Reshaping a nanobody against Stage V sporulation protein S

The target was Stage V sporulation protein S: MEVLKVSARSRSTAVAGAIAGVIREGNVAEVQAIGAGAVNQAVKAVAIARTYLEEDGIDIVCIPSFVEIDIDGQERTAVKLTVRRAS

The starting nanobody, numbered sequentially along its chain, was: QVQLQESGGGLVQAGGSLRLSCVASGRISSTNIMVWFRQAPGKERKFVAAIENGEPSYAESVKGRFTISRDNAKNTVHLQMNSLKPEDTAVYYCHSLSLRTGKAYWGKGTQVTVSS

Folding the sequences together gives this model.
């Protein structure tokens, strides 16, 4: 499993490239985002990654959930997007 | 029907530069995302760079060395590759994507070979 942290300032096209790379290597991508702007970029990145992978015959699923992460000694709730091959 | 054609590949010594071009033969909206991928022999296809609404993004391995740009008037996207390394050796593919329609196109690729 590879963890990818996304902010509101992240470029969704490059995050999508990272997701696609993880999936092509046969791994699972865990995309973490805190706040609405970051979540928007994370979801957009998954949608773009789907198109990057489509020509290679790779189909993916995305499973959203919550995760608690520690930032500077404080717990923060992040949205977690688990991205893996569909089968 | 859109076709993408890459050009500008070739053999170059390490430390050298190449400029790749990708020309679309049909109408591509200026809002389409344009992307460069590369694939080394025996390896998976990897993201290199993208441009969306004038905003570039890069894979970490090429930041500071490669520059993507787009000329909407000429229906062309470019990849300026500087400080080339042998690990940059690959077939480079141009890719176009519409988020509005989901339609995507791939070019046939251009070979880049960087000798040490």
């Amino acid at each position: 499993m590879e963890v990818l942290k996304v902010s509101a300032r992240s470029r969704s096209t490059a995050v999508a490239g990272a997701i696609a790379g993880v999936i092509r290597e046969g791994n699972v991508a865990e995309v973490q985002a805190i706040g609405a702007g970051a979540v928007n970029q994370a979801v957009k990145a998954v949608a773009i990654a789907r198109t990057y992978l489509e020509e290679d015959g790779i189909d993916i699923v995305c499973i959203p959930s919550f995760v608690e992460i520690d930032i500077d000694g404080q717990e923060r709730t992040a949205v977690k997007l688990t991205v893996r091959r569909a089968s | 029907q859109v076709q993408l054609q890459e050009s500008g590949g070739g053999l170059v010594q390490a430390g050298g530069s190449l400029r790749l071009s990708c020309v679309a033969s049909g109408r591509i909206s200026s809002t389409n995302i344009m992307v460069w991928f590369r694939q080394a022999p025996g390896k998976e296809r990897k993201f290199v760079a993208a441009i969306e609404n004038g905003e570039p993004s890069y894979a970490e391995s090429v930041k500071g060395r490669f520059t993507i740009s787009r000329d909407n008037a000429k229906n062309t996207v470019h990849l300026q590759m500087n400080s080339l390394k042998p690990e940059d050796t690959a077939v480079y593919y141009c890719h176009s994507l519409s988020l509005r329609t989901g339609k995507a196109y791939w070019g046939k690729g251009t070979q880049v070979t960087v000798s040490s």

All structures and effects here were computed, not measured by experiment.

Carrying phenylalanine in place of His95 and serine in place of Ala104, both in CDR3, the nanobody formed a complex predicted to be far more stable. Histidine had rested against the target's Tyr52, whereas phenylalanine also reached Thr51, perhaps covering that helix better with its nonpolar ring. Ser104 only grazed the target's Glu54. Both replacements entered the parent sequence, the best design so far.

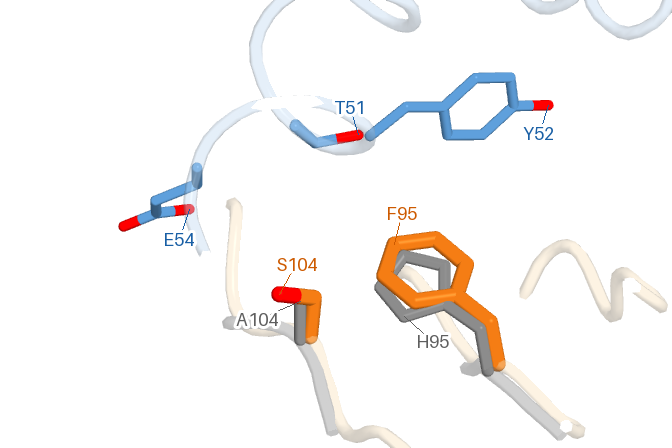
Phenylalanine in place of His95 and serine in place of Ala104, with old side chains gray, new ones orange, and target Thr51, Tyr52 and Glu54 blue. Only one of the repeated predictions is pictured each time, with dashes for its possible hydrogen bonds; the description keeps to bonds found in a majority of the models.

Predicted binding deteriorated sharply in the second trial, with aspartate in place of Glu52 and isoleucine in place of Glu55. These CDR2 glutamates had formed salt bridges with the target's Lys44 and Arg11, respectively. Both bridges vanished, and isoleucine's packing against Arg11 apparently could not compensate. The parent sequence stood.

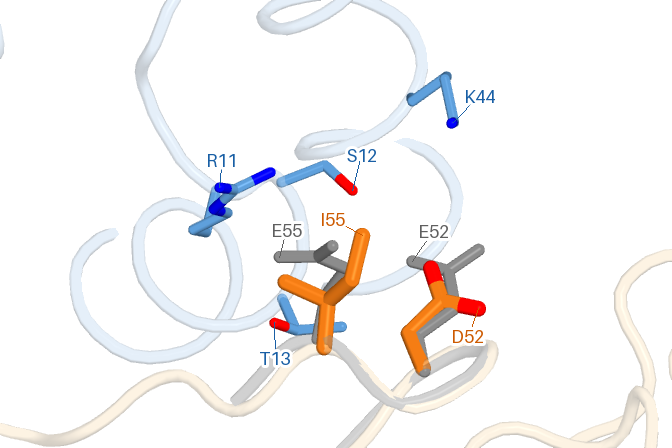
Aspartate in place of Glu52 and isoleucine in place of Glu55, with target Arg11, Thr13 and Lys44.

When aspartate was introduced in place of both Asn32 and Glu52, the predicted verdict was impaired binding, so neither was kept. Position 32, in CDR1, had no lasting contact either way, and Asp52 preserved the bridge to the target's Lys44. The contacts did not explain this loss.

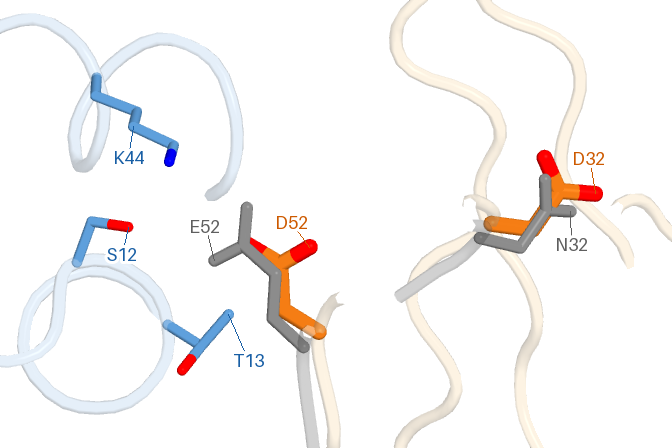
Aspartate in place of Asn32 and Glu52, with target Ser12, Thr13 and Lys44.

The fourth trial looked at aspartate in place of the binder's Glu55 and phenylalanine in place of Leu97. The prediction was greatly reduced binding, with no reliable placement of the nanobody. Leu97, in CDR3, had nestled against the target's Ile48 and Thr51. A rigid ring may have fitted poorly there, or the shorter acid may have fallen short of the target's Arg11.

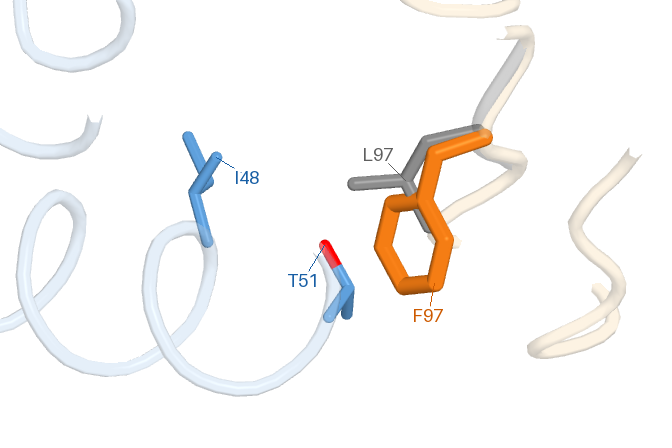
Phenylalanine in place of Leu97, laid onto the earlier pose, with target Ile48 and Thr51.

Relative to the parent sequence, valine in place of Tyr58 and aspartate in place of Ser104 made the modelled interaction far weaker. The old residues had only brushed the target's Ala14 and Glu54, respectively, and the new arrangement was uncertain. Repulsion between aspartate and Glu54 was one possible cause, and lost aromatic support for CDR2 another.

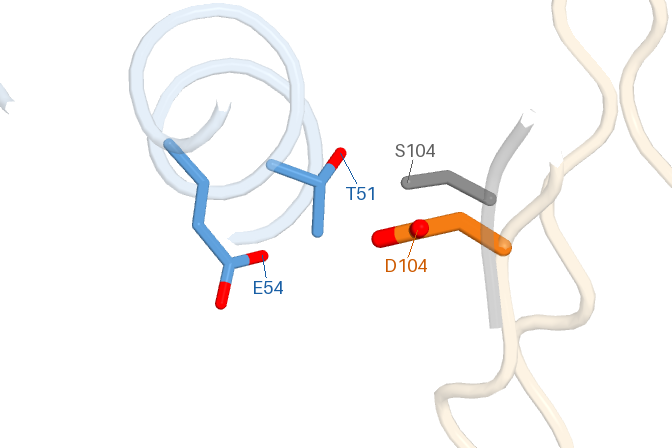
Aspartate in place of Ser104, with target Thr51 and Glu54.

With alanine in place of Ile33 and glutamate in place of Asn53, the computed binding outlook was positive. In CDR1, alanine gave up isoleucine's packing against the target's Ile48 and scarcely reached Thr13, and some neighboring packing also disappeared. In CDR2, however, Glu53 brought a negative charge near the target's Arg11, and Glu52 gained hydrogen bonds to the target's Ser12. The smaller side chain may have let CDR2 settle differently, though neither replacement was tested alone. Both were carried forward.

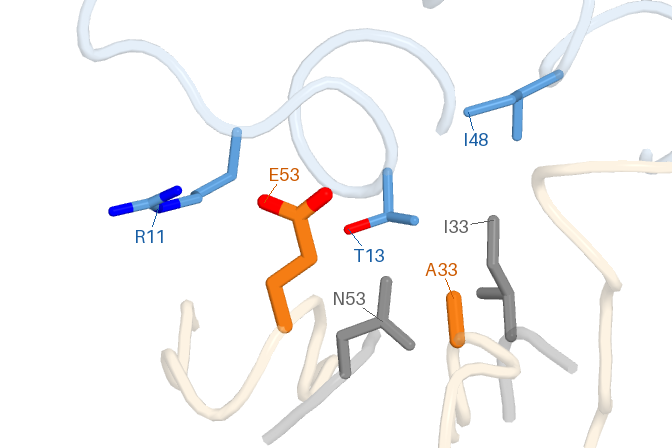
Alanine in place of Ile33 and glutamate in place of Asn53, with target Arg11, Thr13 and Ile48.

Carrying aspartate in place of Glu52 and tyrosine in place of Phe95, the binder gave a modelled complex that appeared less stable. The shorter acid lost hydrogen bonds to the target's Ser12 and Thr13. Tyrosine stayed against the target's Tyr52 but traded packing on Thr51 for a hydrogen bond, so a new polar contact came with an overall loss.

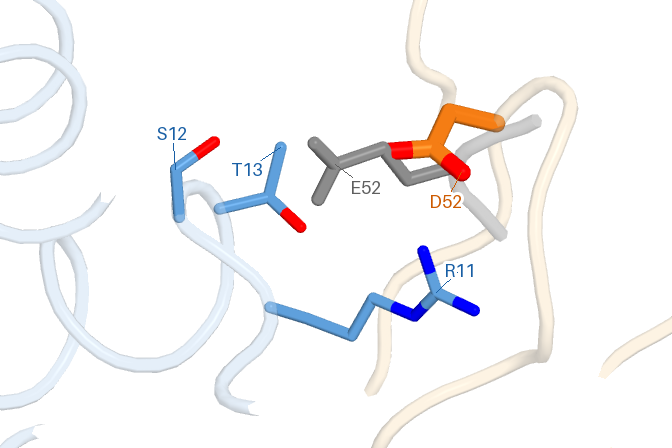
Aspartate in place of Glu52, with target Arg11, Ser12 and Thr13.

Expected binding deteriorated after histidine returned in place of Phe95 and alanine in place of Ser104. Position 95 kept the target's Tyr52 but lost Thr51, and alanine's packing against Thr51 apparently did not make up for it. This agreed with the first trial, again without separating the pair.

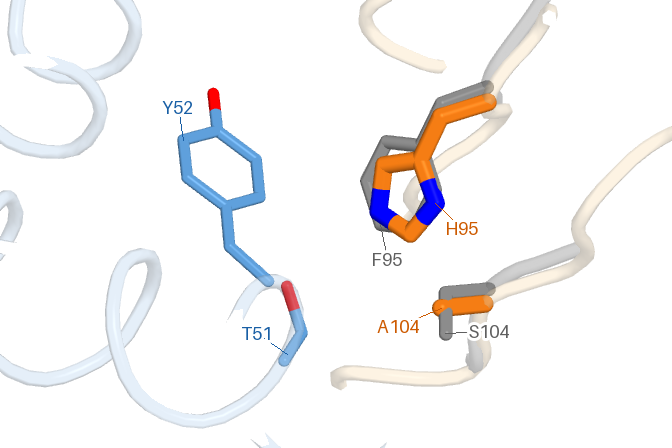
Histidine in place of Phe95 and alanine in place of Ser104, with target Thr51 and Tyr52.

When leucine was introduced in place of Val35 and valine in place of Leu97, the predicted verdict was severe impairment. Leu35, in CDR1, made fuller contact with the target's Tyr52, but the shorter Val97 lost Ile48 and held only Thr51. Spanning both helix residues seemed important, although extra bulk at 35 may also have hurt.

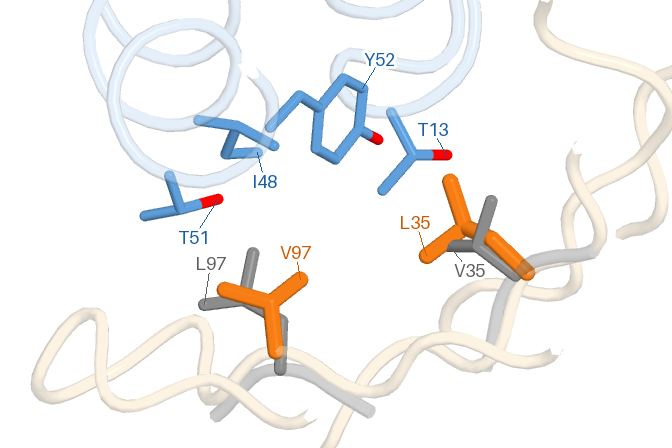
Leucine in place of Val35 and valine in place of Leu97, with target Ile48, Thr51 and Tyr52.

The tenth trial examined glutamine in place of Val35 and serine in place of Ala50. The prediction was much poorer binding, without a trustworthy structure. The original residues had lightly touched the target's Tyr52 and Thr13, respectively. Polar groups there may have had to shed water without finding hydrogen-bond partners.

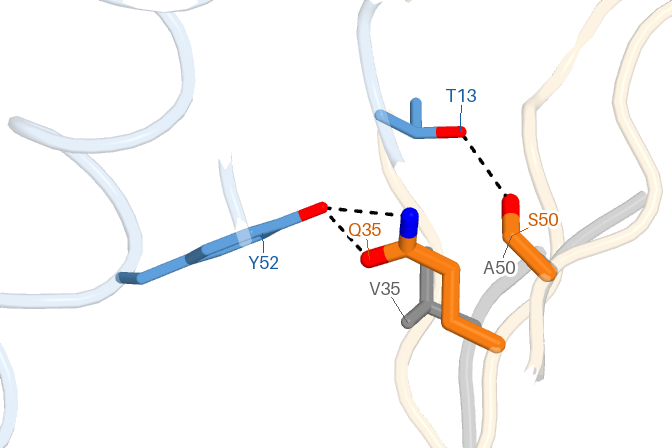
Glutamine in place of Val35 and serine in place of Ala50, with target Thr13 and Tyr52.

Compared with the parent sequence, valine in place of Leu97 and threonine in place of Ser104 made the computed interaction much weaker. Threonine leaned on the target's Thr51, but valine held neither Ile48 nor Thr51 steadily. Two large losses involving Val97 suggested that leucine's reach mattered.

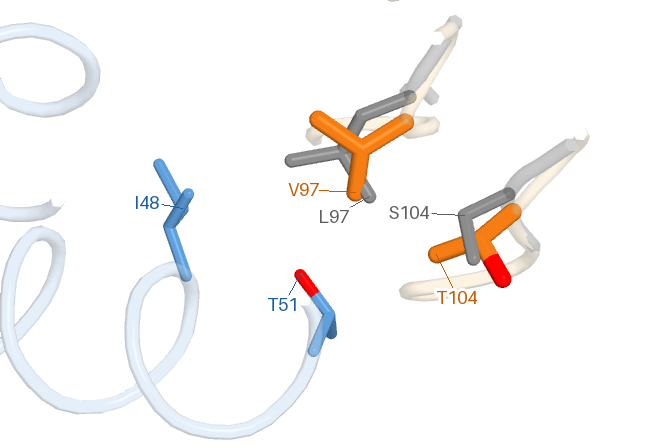
Valine in place of Leu97 and threonine in place of Ser104, with target Ile48 and Thr51.

For tryptophan in place of Val35 and glycine in place of Ser57, the predicted outlook was strongly negative, and the nanobody could not be placed with confidence. Tryptophan may have crowded the target's Tyr52, while glycine removed a CDR2 side chain that had lain against the target's Arg11.

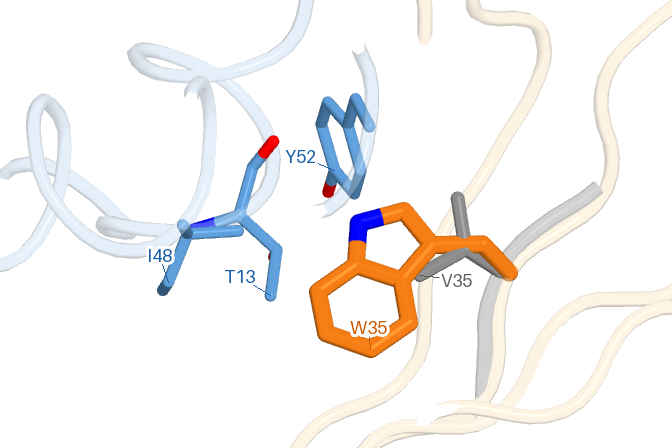
Tryptophan in place of Val35, laid onto the earlier pose, with target Thr13, Ile48 and Tyr52.

Carrying aspartate in place of Glu52 and isoleucine in place of Glu55, the binder formed a complex predicted to be more stable, and became the parent sequence. Glu52 had hydrogen-bonded to the target's Ser12 and Thr13. Asp52 kept Thr13 and engaged Arg11 through a salt bridge and a backbone hydrogen bond, while Ile55 packed against that arginine. The framework's Arg45 and Trp106 gained a salt bridge and a hydrogen bond, respectively, to the target's own Glu55. This same pair had fared badly before Ala33 and Glu53 arrived. By now, though, the binder's Glu55 only packed against Arg11, so isoleucine presumably had less to replace.

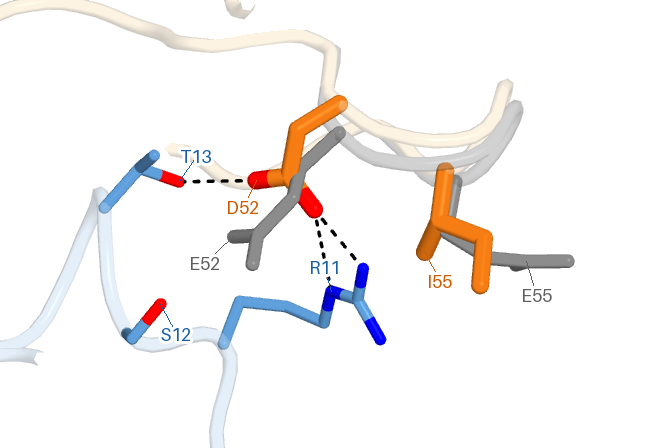
Aspartate in place of Glu52 and isoleucine in place of Glu55, with target Arg11, Ser12 and Thr13.

Modelled binding deteriorated greatly with alanine in place of Ile55 and isoleucine in place of Leu97. Alanine still met the target's Arg11, but Ile97 lost the target's Ile48, suggesting that branching mattered as well as size. The binder's Asp52 also lost contacts, and Arg45 lost its salt bridge.

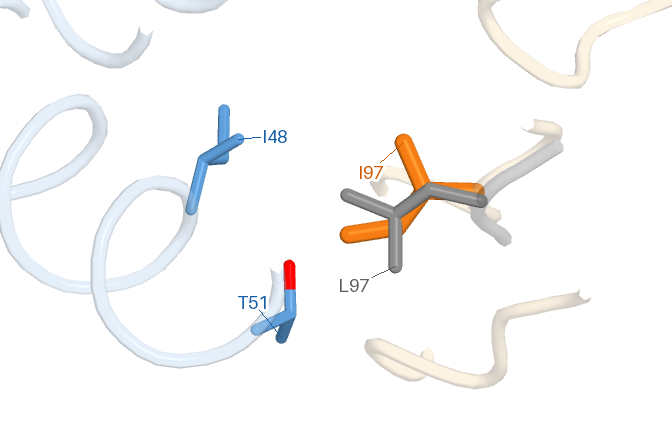
Isoleucine in place of Leu97, with target Ile48 and Thr51.

When tyrosine was introduced in place of Asp52 and proline in place of Leu97, the computed verdict was major impairment, with no dependable pose. Tyrosine removed a charge paired with the target's Arg11, and proline may have distorted CDR3 as well as giving up leucine's reach.

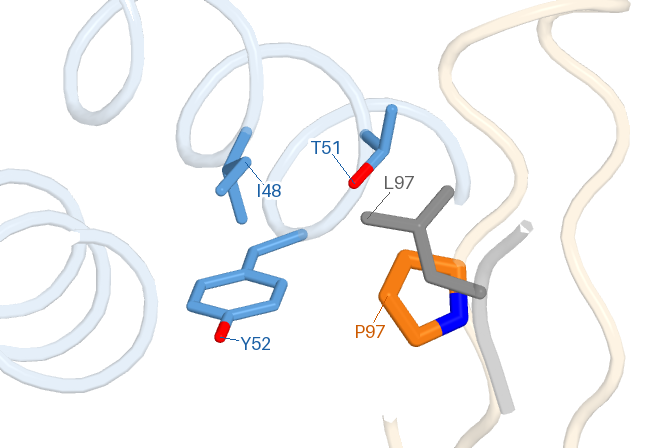
Proline in place of Leu97, laid onto the earlier pose, with target Ile48, Thr51 and Tyr52.

The next trial looked at glycine in place of Glu53 and histidine in place of Phe95. The prediction was sharply reduced binding. Glycine lost the salt bridge that Glu53 had by then formed with the target's Arg11, histidine lost Thr51, and the framework's polar links to the target's Glu55 disappeared. A new bridge from the binder's Lys46 to the target's Glu25 apparently fell short of compensating.

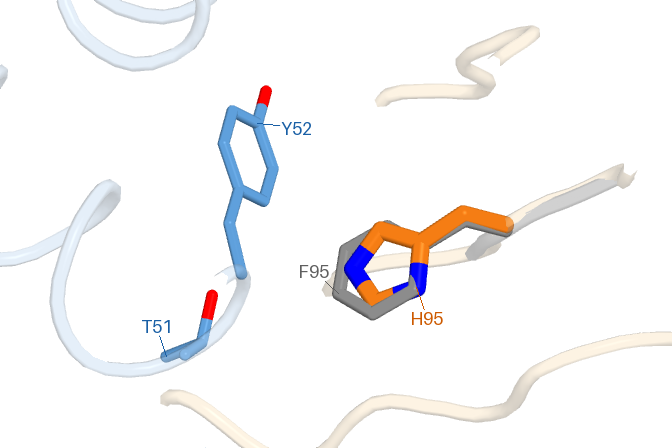
Histidine in place of Phe95, with target Thr51 and Tyr52.

The best design came from the thirteenth trial, carried Ala33, Asp52, Glu53, Ile55, Phe95 and Ser104, and was predicted to bind far better than the start: QVQLQESGGGLVQAGGSLRLSCVASGRISSTNAMVWFRQAPGKERKFVAAIDEGIPSYAESVKGRFTISRDNAKNTVHLQMNSLKPEDTAVYYCFSLSLRTGKSYWGKGTQVTVSS

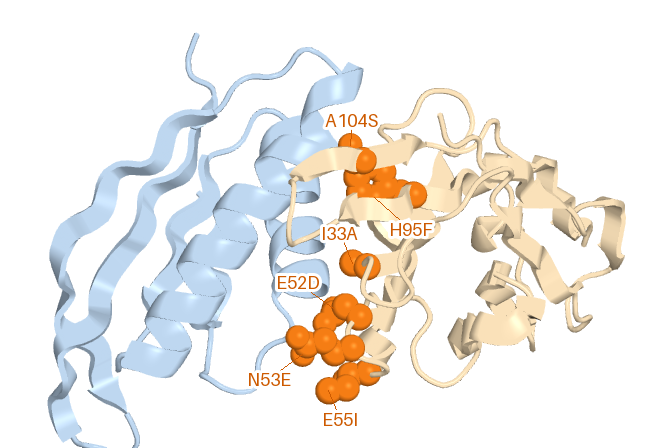
The final complex, with the target pale blue, the binder pale orange and the changed side chains as orange spheres.

The predictions favored hydrophobic cover for the target's helical Ile48, Thr51 and Tyr52, with phenylalanine at binder position 95 and leucine at 97, supported by Val35, Phe37, Leu99 and Trp106. Around the target's loop residue Arg11, they favored acids at 52 and 53 and isoleucine at 55, though the Asp52 and Ile55 pair helped only once Ala33 and Glu53 were present. The framework completed the interface, with Phe47 against the target's Ala14 and Gly17, and positive Arg45 paired with its Glu55. They disfavored designs with larger or polar residues at 35, histidine at 95, or any tested substitute for Leu97, although each of these lessons came from paired replacements.